Mutating a minibinder against a Pedobacter response regulator

Our starting design is a helical minibinder of 65 residues that sits against helices and loops of its target, a response regulator from Pedobacter.

Starting design: MSEIVRRVVRKIEKYFSPRLAEESIRELRENGLDPERFMKYLERDGSIRSRGLLFLIRRVQRELQ

Target: MMEKRILVVDNDDEMGDLFKEIFNDGSYTIFFHEETDDVFELIKAHDPHVIVLDYNLNGTNGGELCRQIKQNSEVSDIPVILFSGFPKAIYAAENYGYDAFIEKPFDIDEIKETIDTQIDRSTL

Modelled complex:
């Protein structure tokens, strides 16, 4: 059985605990960080199948982190889900390159389905 | 309305979409606005939503200790 690795960067540590609880069936591992100075270090350390990025991070922009990931050919095919308290339309003019978008507050079934779909697409 | 219930509703509204929050709050009401009774219902249900709700309720209980 292959464990699905989810990297979550979100400044709300309760969100991290909630993710661990809802994905607590032995099929997933959640790597949670409140912030990062270097998202590539996190990717190297955890080898994630999918990355979930809060847009509003302390002193940084999760959309910009997504753009950095997508511009680096070594990691650009890792799916990135942008997670935001603002509607998707707010970001329509930006080319962040995210693979999916989930609005906060979220639907638990939606986030699980989105994560599973993105992992399945990337592993074929 | 008890302080536990008030805080549970706020947690539900913070993390769950309006649709899911409305459903969850309706189910809490159907359980008499009683967190212990609602937790027993959620434990029997076993869904991913129910696990999320149990986490939120237990978090509120810990905060009020």

The binder's Tyr15, Phe16, Leu20, Ile48 and Phe55 cover a hydrophobic patch that includes target Leu18, Ile22 and Ile108. Around it, binder lysines and arginines pair with target Asp12, Glu14, Asp17 and Asp107. All structures here are computer-generated, and all binding effects are predicted from them, not measured. Each design is built from the best so far, called the reference, and compared with it.

Q: Binder Glu63, in helix 4, lies near the like charge of target Glu14. Does Glu63Arg affect binding?

A: It seems to: predicted binding weakens greatly, and the binder has no reliable placement. Arginine looks suited to an acidic neighbour, so the contacts do not explain this.

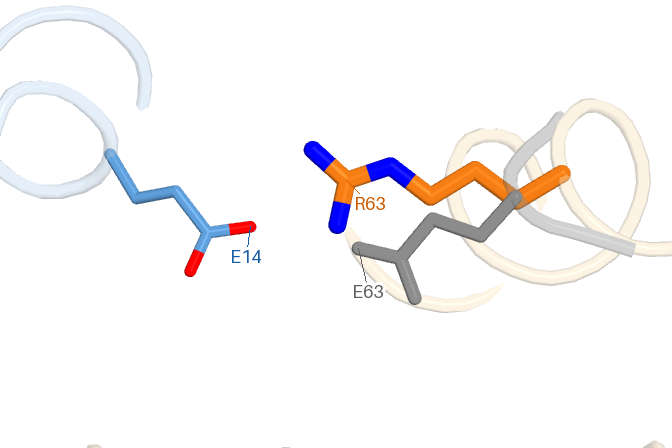
Glu63Arg beside target Glu14, with the old side chain gray, the new one orange and target residues blue. The close-ups each come from a single predicted structure, whose polar contacts are dashed; the discussion ignores those that don't recur across predictions.

Q: Binder Ile57, in helix 4, makes no lasting contact with the target. How does Ile57Val alter the interaction?

A: The modelled interaction is enhanced, and this becomes the reference. Val57 also stays off the target, but binder Arg49 now meets target Ile108, while binder Ser17 loses its packing against target Asp107. The smaller side chain may let helix 4 settle differently.

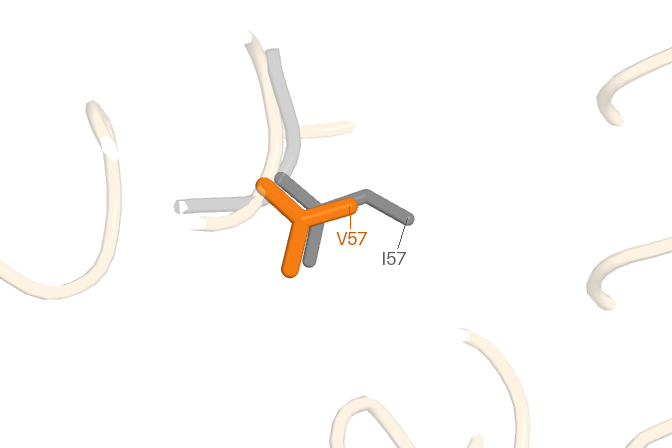
Ile57Val, with no target residue near enough to draw.

Q: Binder Phe55, in helix 4, rests against target Glu14, Asp17, Leu18 and Glu21. Does Phe55Trp help, hurt or make no difference?

A: It is predicted to hurt badly. No convincing complex forms, perhaps because the larger ring cannot fit against the target helix.

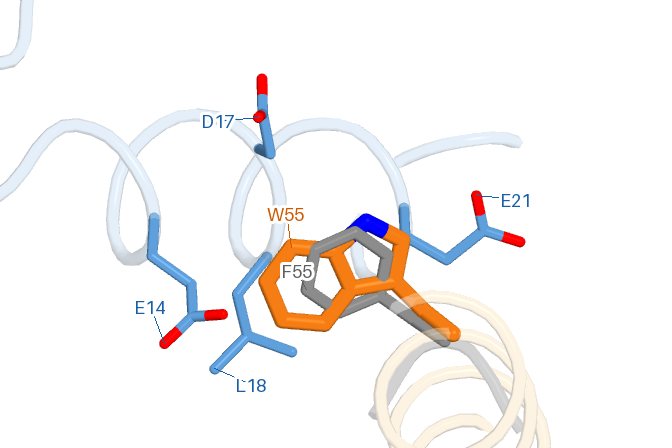
Phe55Trp laid onto the reference pose, with target Glu14, Asp17, Leu18 and Glu21.

Q: Binder Arg51, in helix 4, hydrogen-bonds to the backbone of target Ile22. What should we expect from Arg51Tyr?

A: Probably much diminished binding, with the binder's position left uncertain. A rigid tyrosine may be unable to reach the backbone as arginine does.

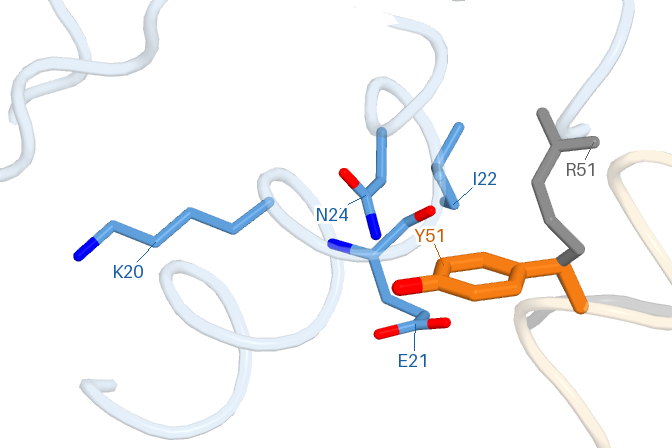
Arg51Tyr laid onto the reference pose, with target Lys20, Glu21, Ile22 and Asn24.

Q: Binder Lys14, in helix 1, forms a salt bridge with target Asp12. Would ordering Lys14Phe give us a better binder?

A: No, a far worse one is predicted, with no dependable docking. Phenylalanine cannot pair with the acid, which likely contributes.

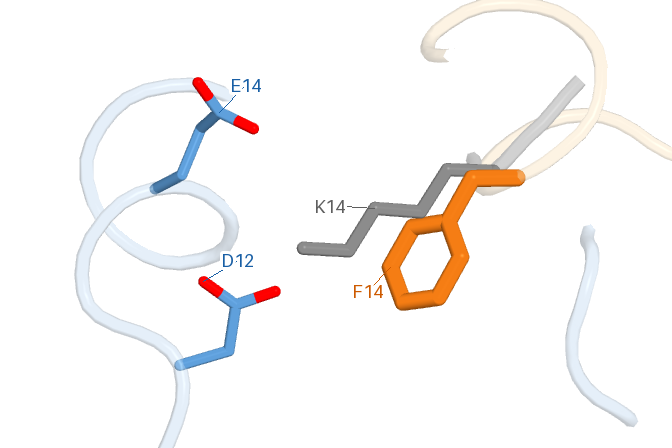
Lys14Phe with target Asp12 and Glu14.

Q: Binder Phe16, in a loop, touches target Ile108, and binder Arg19, in helix 2, pairs with target Asp107. Do Phe16Tyr and Arg19Lys together affect binding?

A: They seem to: computed binding weakens. Tyr16 still touches Ile108, but Lys19 holds no steady contact. Binder Ser17 gains hydrogen bonds to target Asp107, while binder Tyr15 loses its packing against target Asp12 and its backbone bond to target Phe106, and binder Ile48 leaves target Ile22. The missing salt bridge may matter, but either mutation could be responsible.

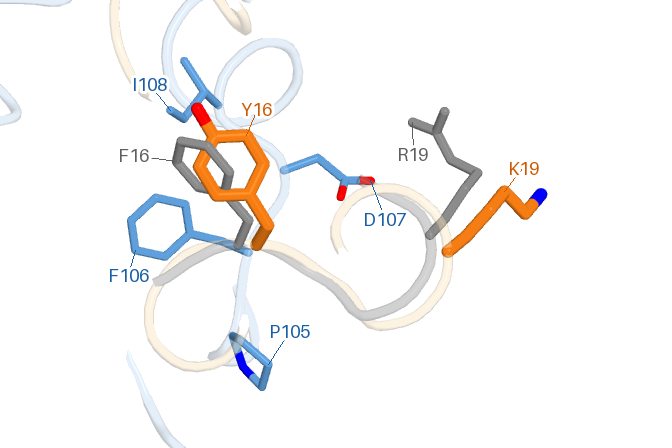
Phe16Tyr and Arg19Lys with target Pro105, Phe106, Asp107 and Ile108.

Q: Binder Arg49, in helix 4, leans on target Ile108. Is Arg49Leu helpful, harmful or neutral?

A: Very helpful, by prediction, and it joins Ile57Val in the reference. Leu49 keeps the Ile108 contact, binder Phe16 adds target Leu18 and Phe106, and binder Ser17 regains target Asp107. Leucine plausibly suits this nonpolar spot better than a charge does, letting the loop sit closer.

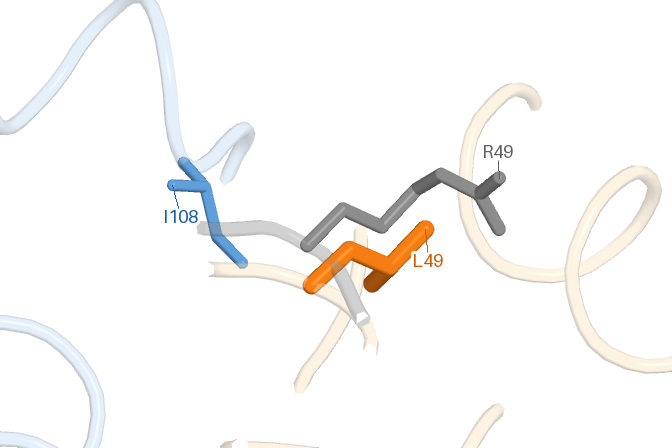
Arg49Leu with target Ile108.

Q: Binder Lys11, in helix 1, lies against target Glu14 in a salt bridge. In the binder's loop, Ser17 touches target Asp107 and shares a backbone hydrogen bond with target Phe106. What is the expected outcome of Lys11Tyr with Ser17Trp?

A: Probably far weaker binding, as no clear arrangement emerges. The lost charge pair, a crowded loop or both could be the cause.

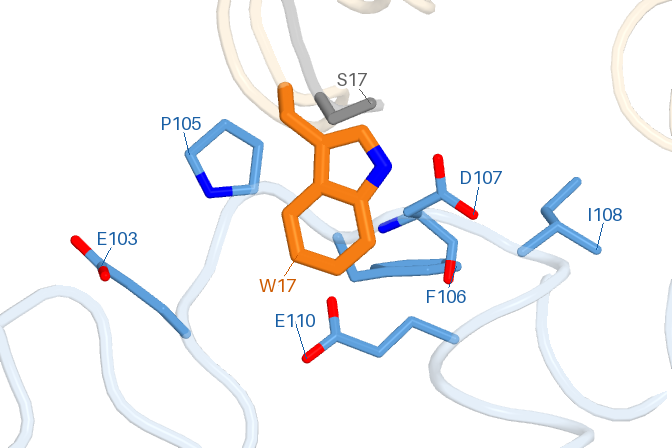
Ser17Trp laid onto the reference pose, with target residues including Pro105, Phe106 and Asp107.

Q: Binder Lys14 pairs with target Asp12, and binder Phe16 now contacts target Leu18, Phe106 and Ile108. Would Lys14Gln with Phe16Trp give us a better binder?

A: No, the prediction is a much worse one that cannot be placed with confidence. Glutamine gives up the charge and tryptophan may overfill its space, but we cannot separate the effects.

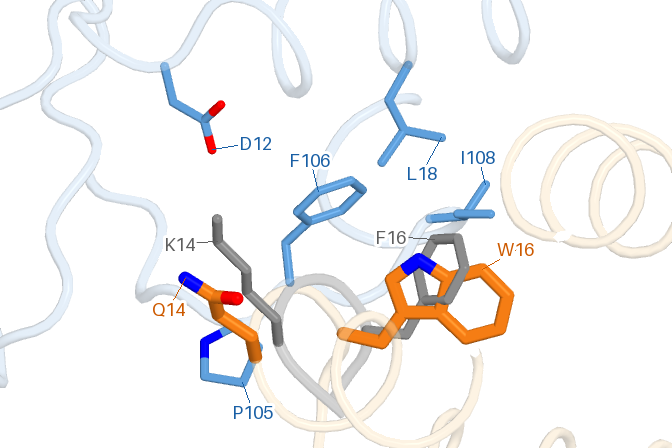
Lys14Gln and Phe16Trp laid onto the reference pose, with target residues including Asp12, Leu18, Phe106 and Ile108.

Q: Binder Phe16 has those same partners, and binder Leu20, in helix 2, covers target Asp107 and Ile108. Do Phe16Met and Leu20Tyr change binding?

A: Apparently so: predicted binding falls sharply, with no settled pose. Reshaping two neighbours of target Ile108 may spoil the fit around it.

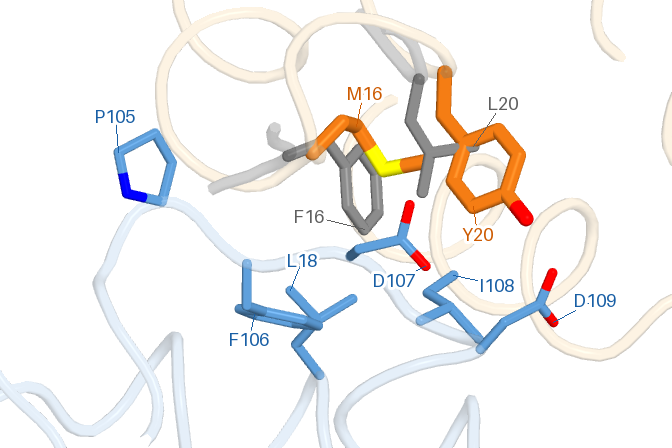
Phe16Met and Leu20Tyr laid onto the reference pose, with target Leu18 and Pro105 through Asp109.

Q: Binder Ile12, in helix 1, has no regular partner on the target. How does Ile12Val alter the interaction?

A: The computed interaction is greatly diminished. Val12 has no partner either, so the contacts offer no explanation, though the binder's internal packing may suffer.

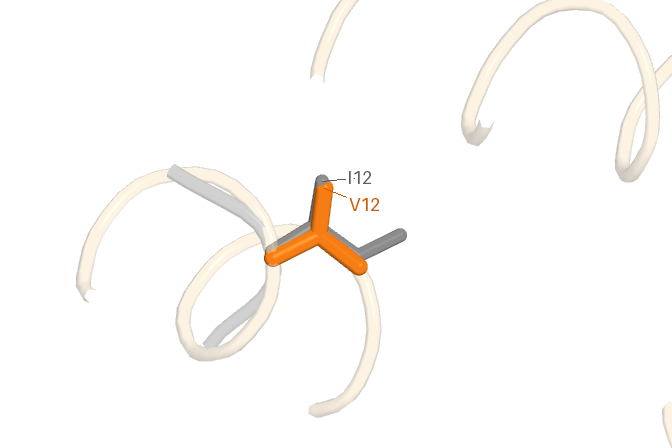
Ile12Val, with no target residue near enough to draw.

Q: Binder Val9, in helix 1, and Glu43, in helix 3, both lack steady target contacts. How would you rate Val9Ile with Glu43Arg?

A: About neutral in the prediction, and neither is kept. The new side chains do not engage the target either, which may be why.

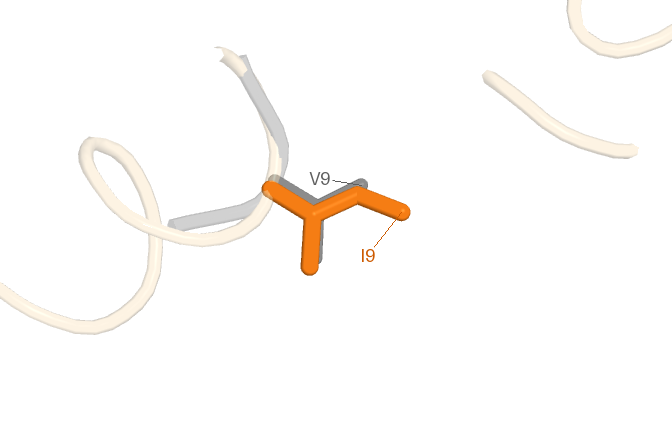
Val9Ile, with no target residue near enough to draw.

Q: Binder Tyr15, in helix 1, lies against target Asp12, Glu14, Met15 and Leu18, hydrogen-bonding to the first two, while its backbone bonds to target Phe106. What do we expect from Tyr15His?

A: Probably diminished binding. His15 retains only the Glu14 and Phe106 bonds and the Leu18 contact. Elsewhere, new salt bridges form to target Asp13, Glu14 and Glu21, but one to Asp17 breaks, and binder Phe16 and Phe55 lose some packing. The smaller ring likely cannot span both the acids and the hydrophobic patch as well.

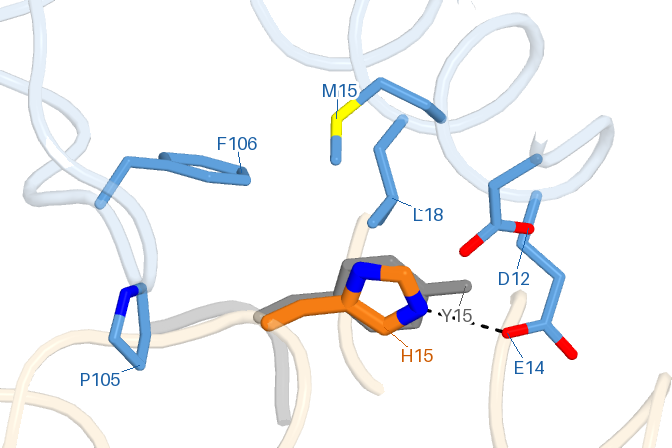
Tyr15His with target Asp12, Glu14, Met15, Leu18, Pro105 and Phe106.

Q: Binder Glu43 still has no steady target contact. Would ordering Glu43Arg alone give us a better binder?

A: No, a roughly equivalent one is predicted, and the reference stands. Arg43 finds no partner, so the charge here seems unimportant.

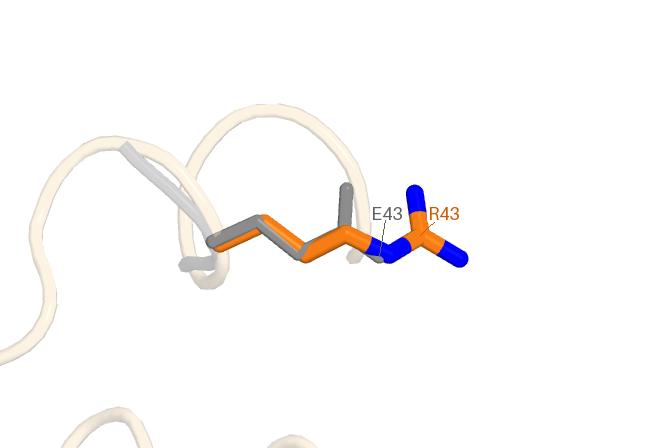
Glu43Arg, with no target residue near enough to draw.

Q: Binder Leu20 rests on target Asp107 and Ile108. Does Leu20Asn affect binding?

A: It seems to: modelled binding drops steeply, and the binder finds no definite seat. A polar amide is probably poor cover for Ile108.

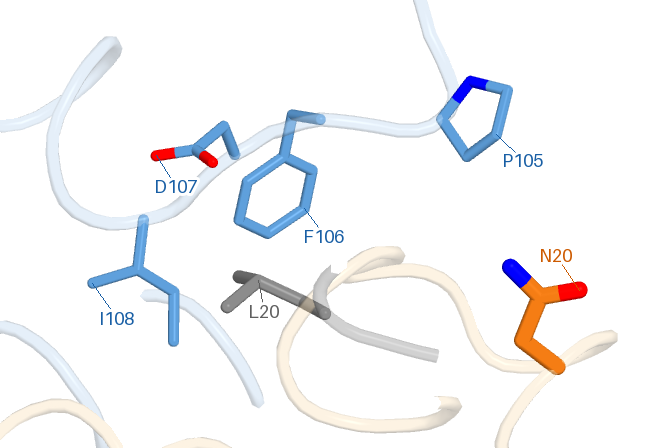
Leu20Asn laid onto the reference pose, with target Pro105, Phe106, Asp107 and Ile108.

Q: Binder Leu20 has those same contacts, while binder Leu53, in helix 4, has no lasting ones with the target. How do Leu20Gln and Leu53Ala alter the interaction?

A: The predicted interaction is much diminished, with no trustworthy pose. Glutamine may be too polar, and alanine may leave a cavity within the binder; either could account for it.

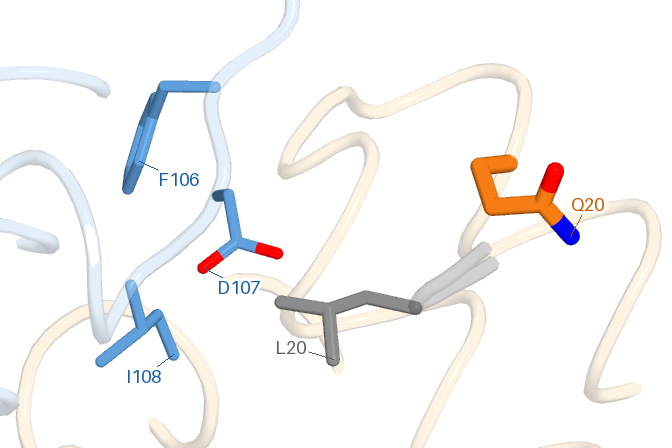
Leu20Gln laid onto the reference pose, with target Phe106, Asp107 and Ile108.

Q: Binder Glu63 remains near target Glu14. With Val57 and Leu49 now in the binder, does Glu63Arg help, hurt or do neither?

A: It is again predicted to hurt badly, leaving the docking uncertain. Glu63 may support the binder's own fold, something its target contacts cannot show.

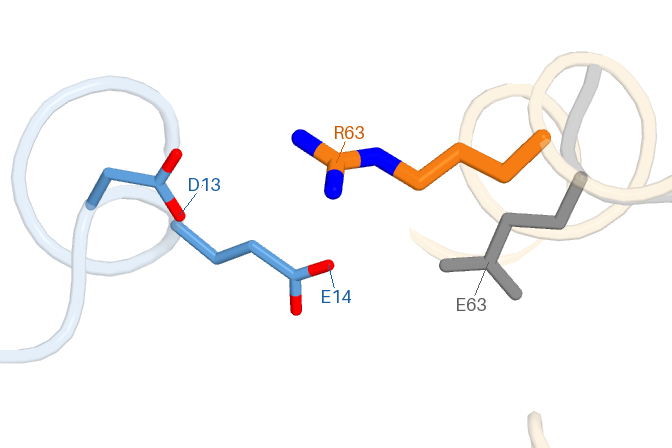
Glu63Arg with target Asp13 and Glu14.

Q: In binder helix 4, Ile48 touches target Ile22, Ile108 and Lys112, and Phe55 touches target Glu14, Asp17, Leu18 and Glu21. What is the expected outcome of Ile48Met with Phe55Leu?

A: Probably improved binding, and both enter the reference. Met48 adds target Phe23, and Leu55 gives up only Glu14. Binder Leu56 now reaches target Glu14 and Leu18, and binder Phe16 reaches target Ile22. A longer side chain at one site and a smaller one at the other may seat the helix more closely, though neither can be credited alone.

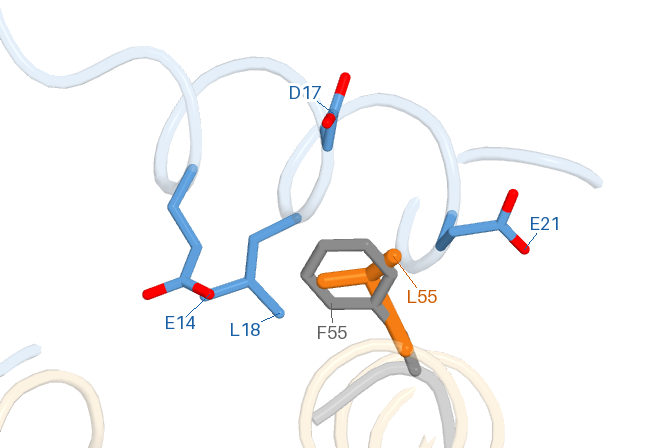
Phe55Leu with target Glu14, Asp17, Leu18 and Glu21.

This design is the best overall. It carries Ile48Met, Arg49Leu, Phe55Leu and Ile57Val, has a confidently modelled interface, and is predicted to bind far better than the start.

Final design: MSEIVRRVVRKIEKYFSPRLAEESIRELRENGLDPERFMKYLERDGSMLSRGLLLLVRRVQRELQ

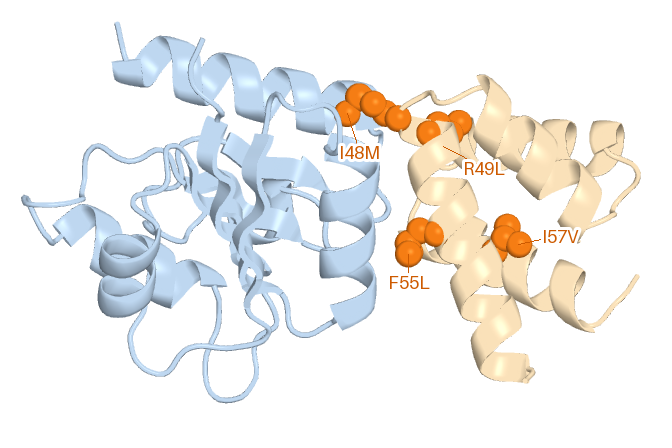
The final complex, with the target pale blue, the binder pale orange and the mutated side chains as orange spheres.

For this target, the predictions favor a closely fitted hydrophobic centre. Binder Phe16, Leu20, Met48, Leu49, Leu55 and Leu56 together cover target Leu18, Ile22, Phe23, Phe106 and Ile108. Binder Tyr15 links that centre to the acidic rim and, with Ser17, bonds to the backbone of target Phe106. At the rim, they favor keeping binder Lys11, Lys14, Arg19 and Arg59 opposite the target's acids, and Arg51 within reach of its backbone, although of these only Lys14 and Arg51 are tested singly.

The predictions argue against extra bulk at binder position 55, a polar side chain at 20, histidine at 15, loss of charge at 14 and arginine at 63. Every replacement of binder Phe16 also fares worse, though always alongside another mutation. Positions off the interface need care too: trimming isoleucine to valine is predicted to help at 57 and to hurt badly at 12.